Client: The target is the PH domain of Dok-7 from Takifugu rubripes: SVVVEGYARLRDGKKWKTRWLVLRKPSPVADCLLLLVFKDKSDKVQGNKERLSATLEELCGLEVGPWYEGVAFTLAILCLTQTTLLGFDSKEALLAWDARLRYSLG

The starting binder is a nanobody: QWQLVESGGGLVQAGGSLRLSCTASGFTFSIYLMGWYRQTAGNEREWVAFIFPGGNTHYADSVKGRFTISRDNAKNTVYLQMNSLKPEDTAVYYCAAAPLGFGSEFHWGQGTPVTVSS

Modelled complex:
């Protein structure tokens, strides 16, 4: 089921990219997240193929971060061997995503 | 060329303390996520602690309250203070570094062995 979705910036290499992101659990009891990355909301709504999918396994935690490379409101999803860094245009958006993810993973 | 060099490992009795250090070069230390992992023979590496560029810390449940990660950006060094050590803390401890972001790869040190005897 979907934990949270919407526009956010995704840190991809050395660039921030605005994407429609969908974070979901593969099942209610899953201990991982599936990240689906769409160019925009229209692609997701119309059922077009995502640009990227990744399984975020072995989650270590979530970190509400300070400024990072030009983005003031960041959220990191920490796994054993990878990080996923999200950026937001407002503190409200950041805290909403953080709350949804913490509730679903808690 | 980046480099991570761990030091401070050794033999210590249960209940004792050790402080591990990891000195980094070849990347902008102040914006990297730094961490410690450990590995016992026949097992996968286990995450121990992370410290963010801004100083926030996260710990595995098995070490909370006993271990403290810290960093000194002026010296490009990350530390792991290990107190109240137990025999199950015996492992090779690895320094890890990564930039934040999707597709980032972790850099690993060569490891420093820690043995906790009863």
């Amino acid at each position: 089921s979907v934990v949270v979705e919407g526009y956010a910036r995704l840190r991809d290499g050395k660039k921030w990219k605005t994407r429609w992101l969908v974070l979901r659990k593969p099942s209610p009891v899953a201990d991982c997240l599936l990240l689906l990355v769409f160019k925009d909301k229209s692609d997701k709504v119309q059922g077009n193929k995502e640009r990227l999918s990744a399984t975020l396994e072995e989650l270590c935690g979530l970190e509400v971060g300070p400024w990072y490379e030009g983005v003031a409101f960041t959220l990191a999803i920490l796994c054993l061997t990878q990080t996923t860094l999200l950026g937001f245009d407002s503190k409200e958006a950041l805290l909403a995503w953080d709350a949804r993810l913490r509730y679903s993973l808690g | 060329q980046w480099q991570l060099v761990e030091s401070g490992g050794g033999l210590v009795q249960a209940g004792g303390s050790l402080r591990l250090s990891c000195t980094a070069s070849g990347f902008t230390f102040s914006i990297y996520l730094m961490g410690w992992y450990r590995q016992t023979a026949g097992n996968e590496r286990e995450w121990v602690a992370f410290i963010f560029p801004g100083g926030n810390t996260h710990y595995a449940d098995s070490v909370k309250g006993r271990f403290t990660i810290s960093r000194d950006n002026a010296k490009n060094t990350v530390y792991l203070q290990m107190n109240s050590l137990k025999p199950e803390d015996t492992a090779v401890y690895y320094c890890a570094a990564a930039p934040l972001g999707f597709g980032s790869e972790f850099h690993w040190g060569q490891g420093t062995p820690v043995t906790v005897s009863s």

Where do they meet?

Consultant: The structures and binding effects here are all computed, not measured. Numbering runs sequentially along each chain, without an antibody scheme.

The binder's framework residues Y37 and W47 rest against target L80. Its CDR2 loop covers a strand surface where target C60, A76 and L78 form a nonpolar patch beside the acidic E63. Its CDR3 loop lies across target Y68, T83 and L85 and reaches L52 and A54, near the target's basic R11 and K14.

Client: Each step builds on the working design, the best so far. The first substitution is P99E in CDR3, where proline only grazes target Y68 and T83. Say whether it raises predicted binding.

Consultant: It does, and E99 is kept. The glutamate lightly touches those residues plus target R11 and K14, while binder F102 gains contact with target D12. A negative charge probably suits these basic neighbours.

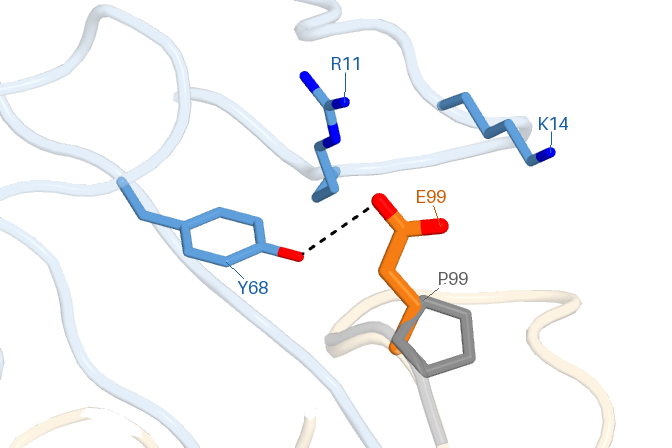
P99E is shown with the old side chain gray, the new one orange, and target R11, K14 and Y68 blue. Dashes in these pictures mark polar contacts in a single prediction; only those that persist from model to model count as bonds in the text.

Client: In CDR2, N56 hydrogen-bonds to target E63; in CDR3, S104 brushes target T83. Could N56R with S104A cost the binder some grip?

Consultant: Yes, the predicted grip loosens, so neither stays. R56 forms a salt bridge with target E63, and A104 has no lasting contact. Arginine's bulk may offset its charge pairing, but the two substitutions cannot be separated.

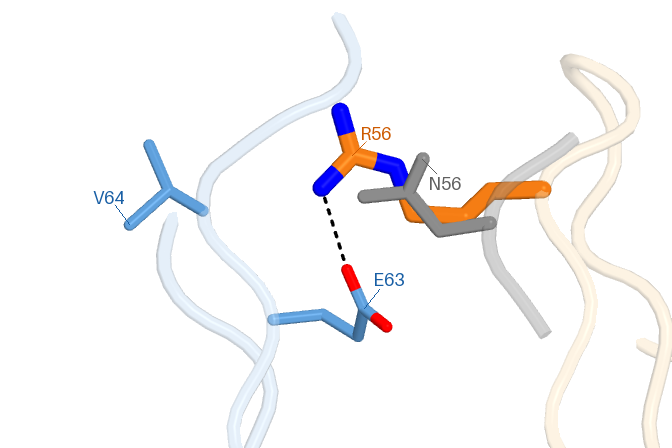
N56R is shown beside target E63 and V64.

Client: F106 in CDR3 lies against target T81, Q82 and T83. Rate F106M: helps, hurts, or neutral?

Consultant: It hurts in the prediction, so F106 stays. Methionine retains only target T81, suggesting that a broad ring covers this stretch better than a thin, flexible chain.

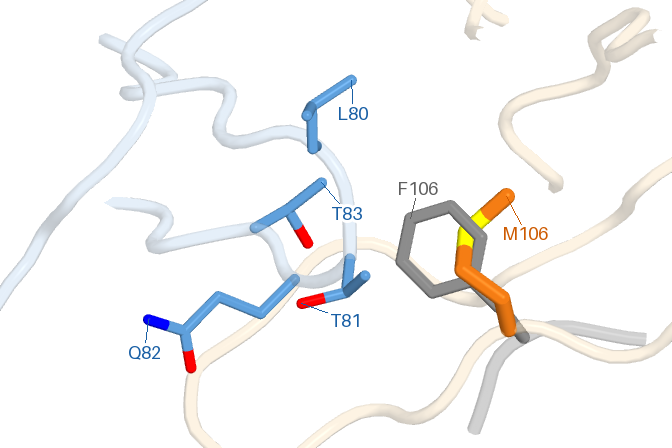
F106M is shown with target L80, T81, Q82 and T83.

Client: H58 in CDR2 currently touches target G61. If H58L were the only difference from the working design, would binding remain the same?

Consultant: No, it is predicted to increase greatly, and L58 is carried forward. Leucine contacts target E63 and L78, and the backbone of binder E99 gains a hydrogen bond to target T83. A nonpolar side chain likely fits the edge of the hydrophobic patch better.

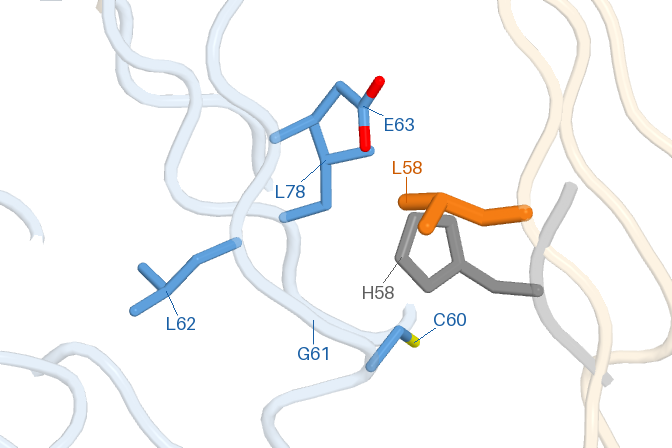
H58L is shown among target C60, G61, L62, E63 and L78.

Client: Binder N56 touches and hydrogen-bonds to target E63. Characterise the effect of N56Y on binding.

Consultant: Unfavourable: modelled binding suffers badly, so N56 remains. Tyrosine meets target P66 instead, and binder F50 and F52 lose contact with target C60 and E63, respectively. A large residue here may unsettle the rest of CDR2.

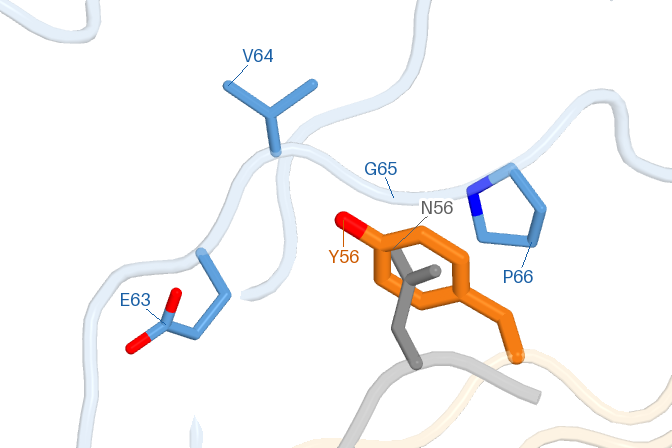
N56Y is shown alongside target E63, V64, G65 and P66.

Client: Binder L58 sits against target E63 and L78. Say whether L58R raises binding.

Consultant: It doesn't; it lowers predicted binding sharply, and leucine stays. Arginine hydrogen-bonds to the backbone of target L62 but comes close to the target's R102. Charge repulsion and lost nonpolar packing probably outweigh that bond.

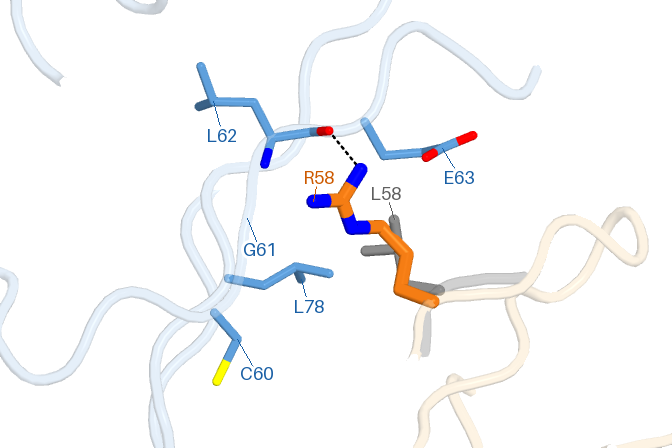
L58R is shown with target C60, G61, L62, E63 and L78.

Client: F50 in CDR2 covers target C60 and L78, and the backbone of G101 in CDR3 hydrogen-bonds to target T83. Could F50M with G101H weaken the binder's hold?

Consultant: Yes, the computed hold loosens, and both are dropped. M50 keeps only target L78, while H101 loses the bond and skims target R11 and G13. The binder also shifts, with its Y37 bonding to the backbone of target C79 instead of L80. Either substitution could be responsible.

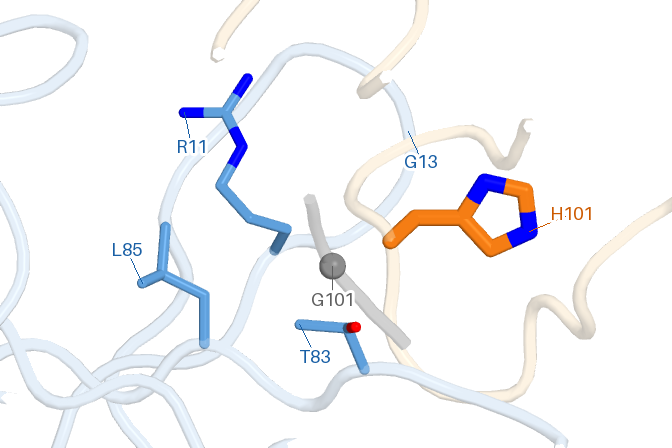
G101H is shown near target R11, G13, T83 and L85.

Client: Binder E99 now rests on target K14, and its backbone bonds to target T83. Does E99F help, hurt, or leave binding alone?

Consultant: It hurts predicted binding severely, so E99 stays. Phenylalanine only grazes target T83, and despite new contacts elsewhere, CDR2 loses some packing on target C60 and L78. Removing the negative charge near target K14 is a plausible cause.

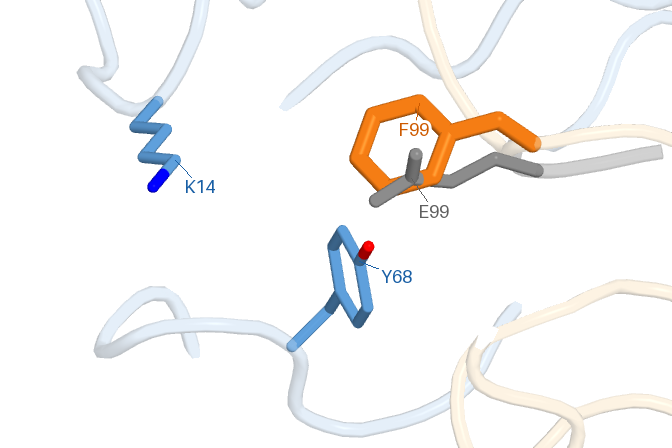
E99F is shown with target K14 and Y68.

Client: If E99Y alone replaced that same glutamate beside target K14 and T83, would binding remain the same?

Consultant: No, it is expected to fall steeply, and glutamate is again retained. Tyrosine makes just a glancing contact with target G13, and binder N56 lets go of target E63. A hydroxyl on a ring seems no substitute for the carboxylate.

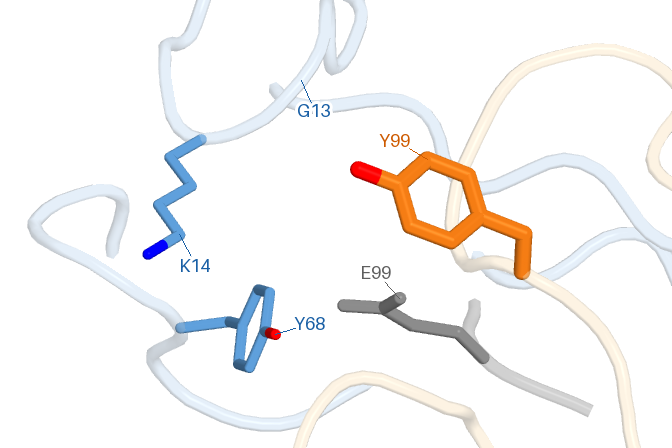
E99Y is shown beside target G13, K14 and Y68.

Client: Binder G101 holds target T83 through a backbone hydrogen bond. Characterise the effect of G101E.

Consultant: Unfavourable: predicted binding suffers, so glycine stays. E101 forms a salt bridge with target R11 and hydrogen bonds to the backbone of target G13 and K14. However, the bond to target T83 disappears, along with some CDR2 packing. Glycine may permit a close fit that even a well-paired side chain disrupts.

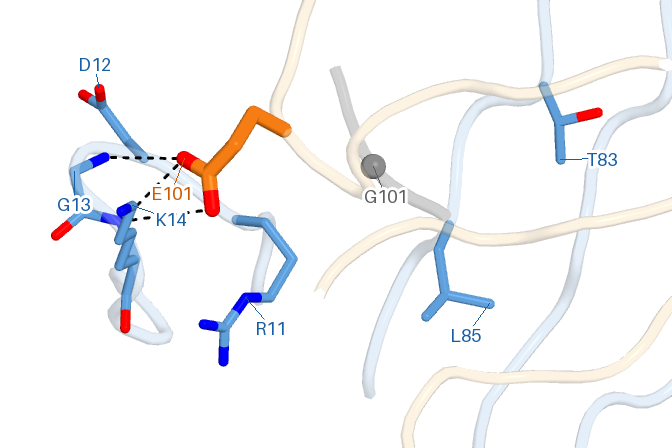
G101E is shown among target R11, G13, K14 and T83.

Client: In CDR3, A98 has no stable target contact, while F102 pairs backbone to backbone with target R11 and leans on target L52 and A54. Say whether A98T with F102Y raises binding.

Consultant: It does in the prediction, and both join the working design. T98 brushes target T83, and Y102 keeps the phenylalanine's contacts. The backbone of binder L100 gains a hydrogen bond to target Y68, while binder N56 and E99 lose theirs to target E63 and T83. These mixed changes don't clearly explain the gain, and neither substitution can take sole credit.

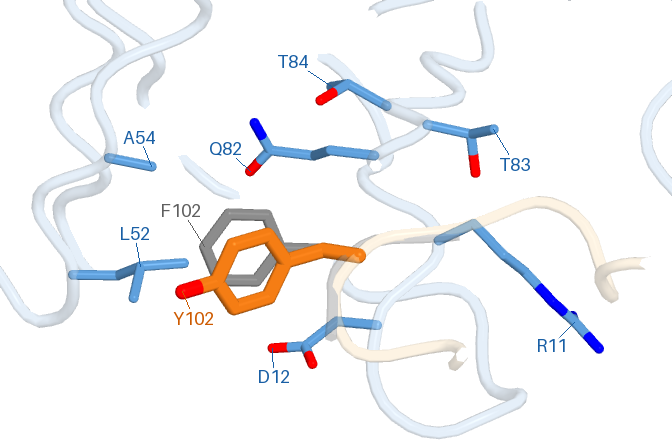
F102Y is shown with target R11, D12, L52, A54 and T83.

Client: Binder L58 now touches target G61, and Y102 meets target R11, L52 and A54. Could L58H with Y102F cost some grip?

Consultant: Yes, the modelled grip loosens greatly, so neither is adopted. H58 only skims the target around G61 and L78, although F102 makes contacts that include target L10, L35 and L52. Given the earlier effect of H58L alone, losing leucine probably accounts for much of the drop.

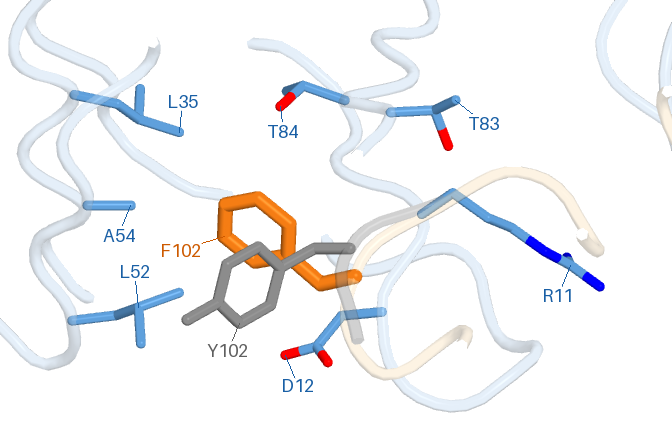
Y102F is shown among target R11, D12, L35, L52 and A54.

Client: Binder E99 now has a salt bridge to target K14, and G101 still bonds to target T83. Rate E99R with G101F: helps, hurts, or neutral?

Consultant: The pair hurts predicted binding badly and is discarded. The R99 backbone bonds to target T83 and F101 lies on target R11 and G13, but the salt bridge is gone. Positive charge near basic residues and bulk in place of glycine could both contribute.

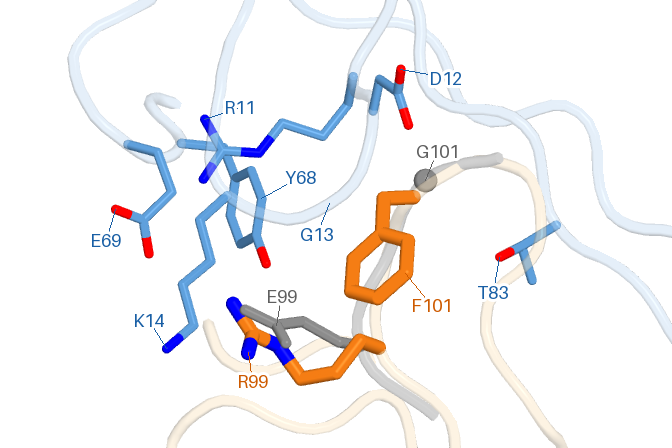
G101F and E99R are shown with target R11, G13, K14, Y68 and T83.

Client: Binder F50 presses on target C60 and L78. If F50L were the only change, would binding stay the same?

Consultant: No, computed binding would decrease greatly, so F50 is kept. Leucine scarcely reaches target C60 and loses L78, and binder L100 loses its bond to target Y68. Being hydrophobic appears insufficient here; the ring's reach and flat face likely matter.

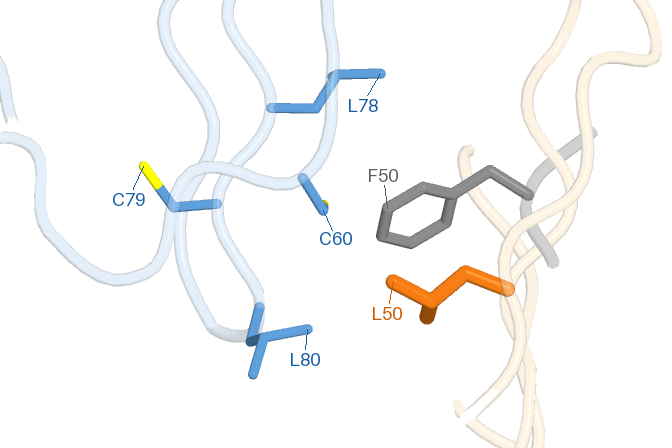
F50L is shown beside target C60, L78, C79 and L80.

Client: Characterise the effect of G101Q, which replaces the glycine bonded to target T83.

Consultant: Strongly unfavourable: predicted binding suffers, and G101 remains. Glutamine loses that bond and only brushes target R11 and G13. The binder shifts, rearranging even its framework contacts. Every replacement tried here gives up this position's bond to target T83, suggesting little room for a side chain.

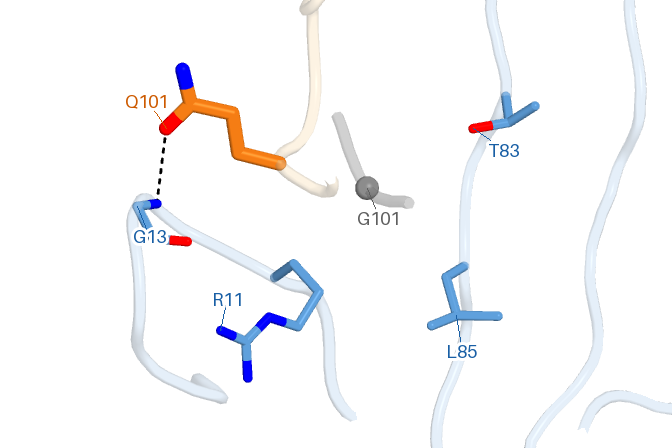
G101Q is shown near target R11, G13, T83 and L85.

Client: F52 in CDR2 spreads over target E63, G65, P66, A76 and L78. Say whether F52N raises binding.

Consultant: It doesn't; predicted binding is about flat, and the working design keeps F52. Asparagine touches only target E63 and P66. The contacts don't explain why losing so much packing costs so little.

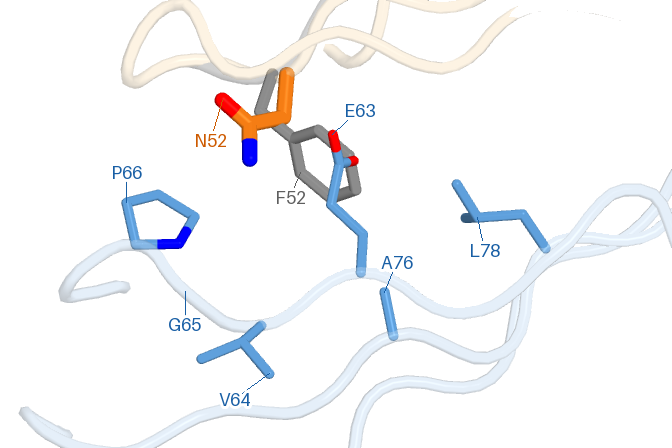
F52N is shown with target E63, G65, P66, A76 and L78.

Client: Binder Y102 pairs with the backbone of target R11 and rests on target L52 and A54. Could Y102D loosen the grip?

Consultant: Yes, the expected grip is far weaker, so Y102 stays. The modelled placement is too uncertain to assign new contacts. A short, charged side chain is presumably a poor match for this nonpolar spot.

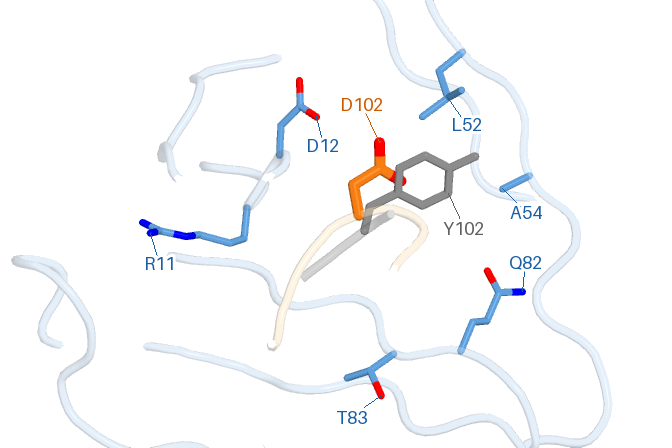
Y102D is shown with target R11, D12, L52, A54 and T83.

Client: Which design comes out best overall?

Consultant: The one carrying H58L, A98T, P99E and F102Y: QWQLVESGGGLVQAGGSLRLSCTASGFTFSIYLMGWYRQTAGNEREWVAFIFPGGNTLYADSVKGRFTISRDNAKNTVYLQMNSLKPEDTAVYYCAATELGYGSEFHWGQGTPVTVSS

It is predicted to bind far better than the start, and its interface is modelled with confidence.

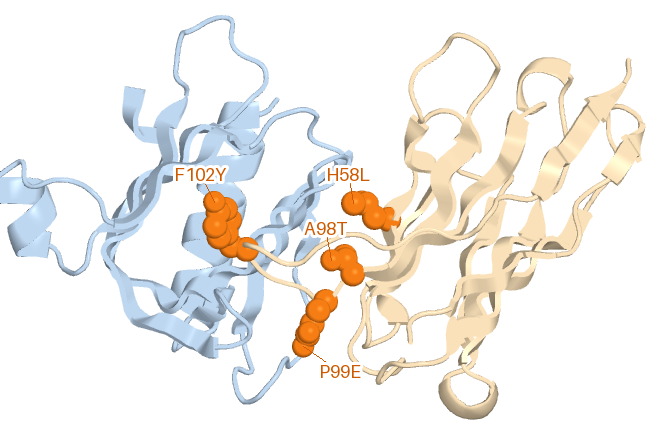
The final complex shows the target in pale blue and the binder in pale orange, with side chains that differ from the start as orange spheres.

Client: What does this target want from a binder?

Consultant: The predictions favour nonpolar cover around target C60, G61 and L78, with phenylalanine at binder position 50 and leucine at 58. Asparagine is preferred at binder position 56, while 52 accepts either phenylalanine or asparagine.

In CDR3, they favour glutamate at 99 facing target K14, glycine at 101 against target T83, an aromatic ring at 102 over target L52 and A54, and phenylalanine at 106 along target T81 to T83. Binder T98 and Y102 are supported only as a pair. Binder I31, Y37, W47 and L100 also make contact, but their alternatives are untested.

On the binder, the predictions argue against bulk at 56, histidine or arginine at 58, aromatic rings at 99, side chains at 101, aspartate at 102, and giving up the rings at 50 or 106. They also caution that a new salt bridge may not repay the packing and backbone bonds it displaces.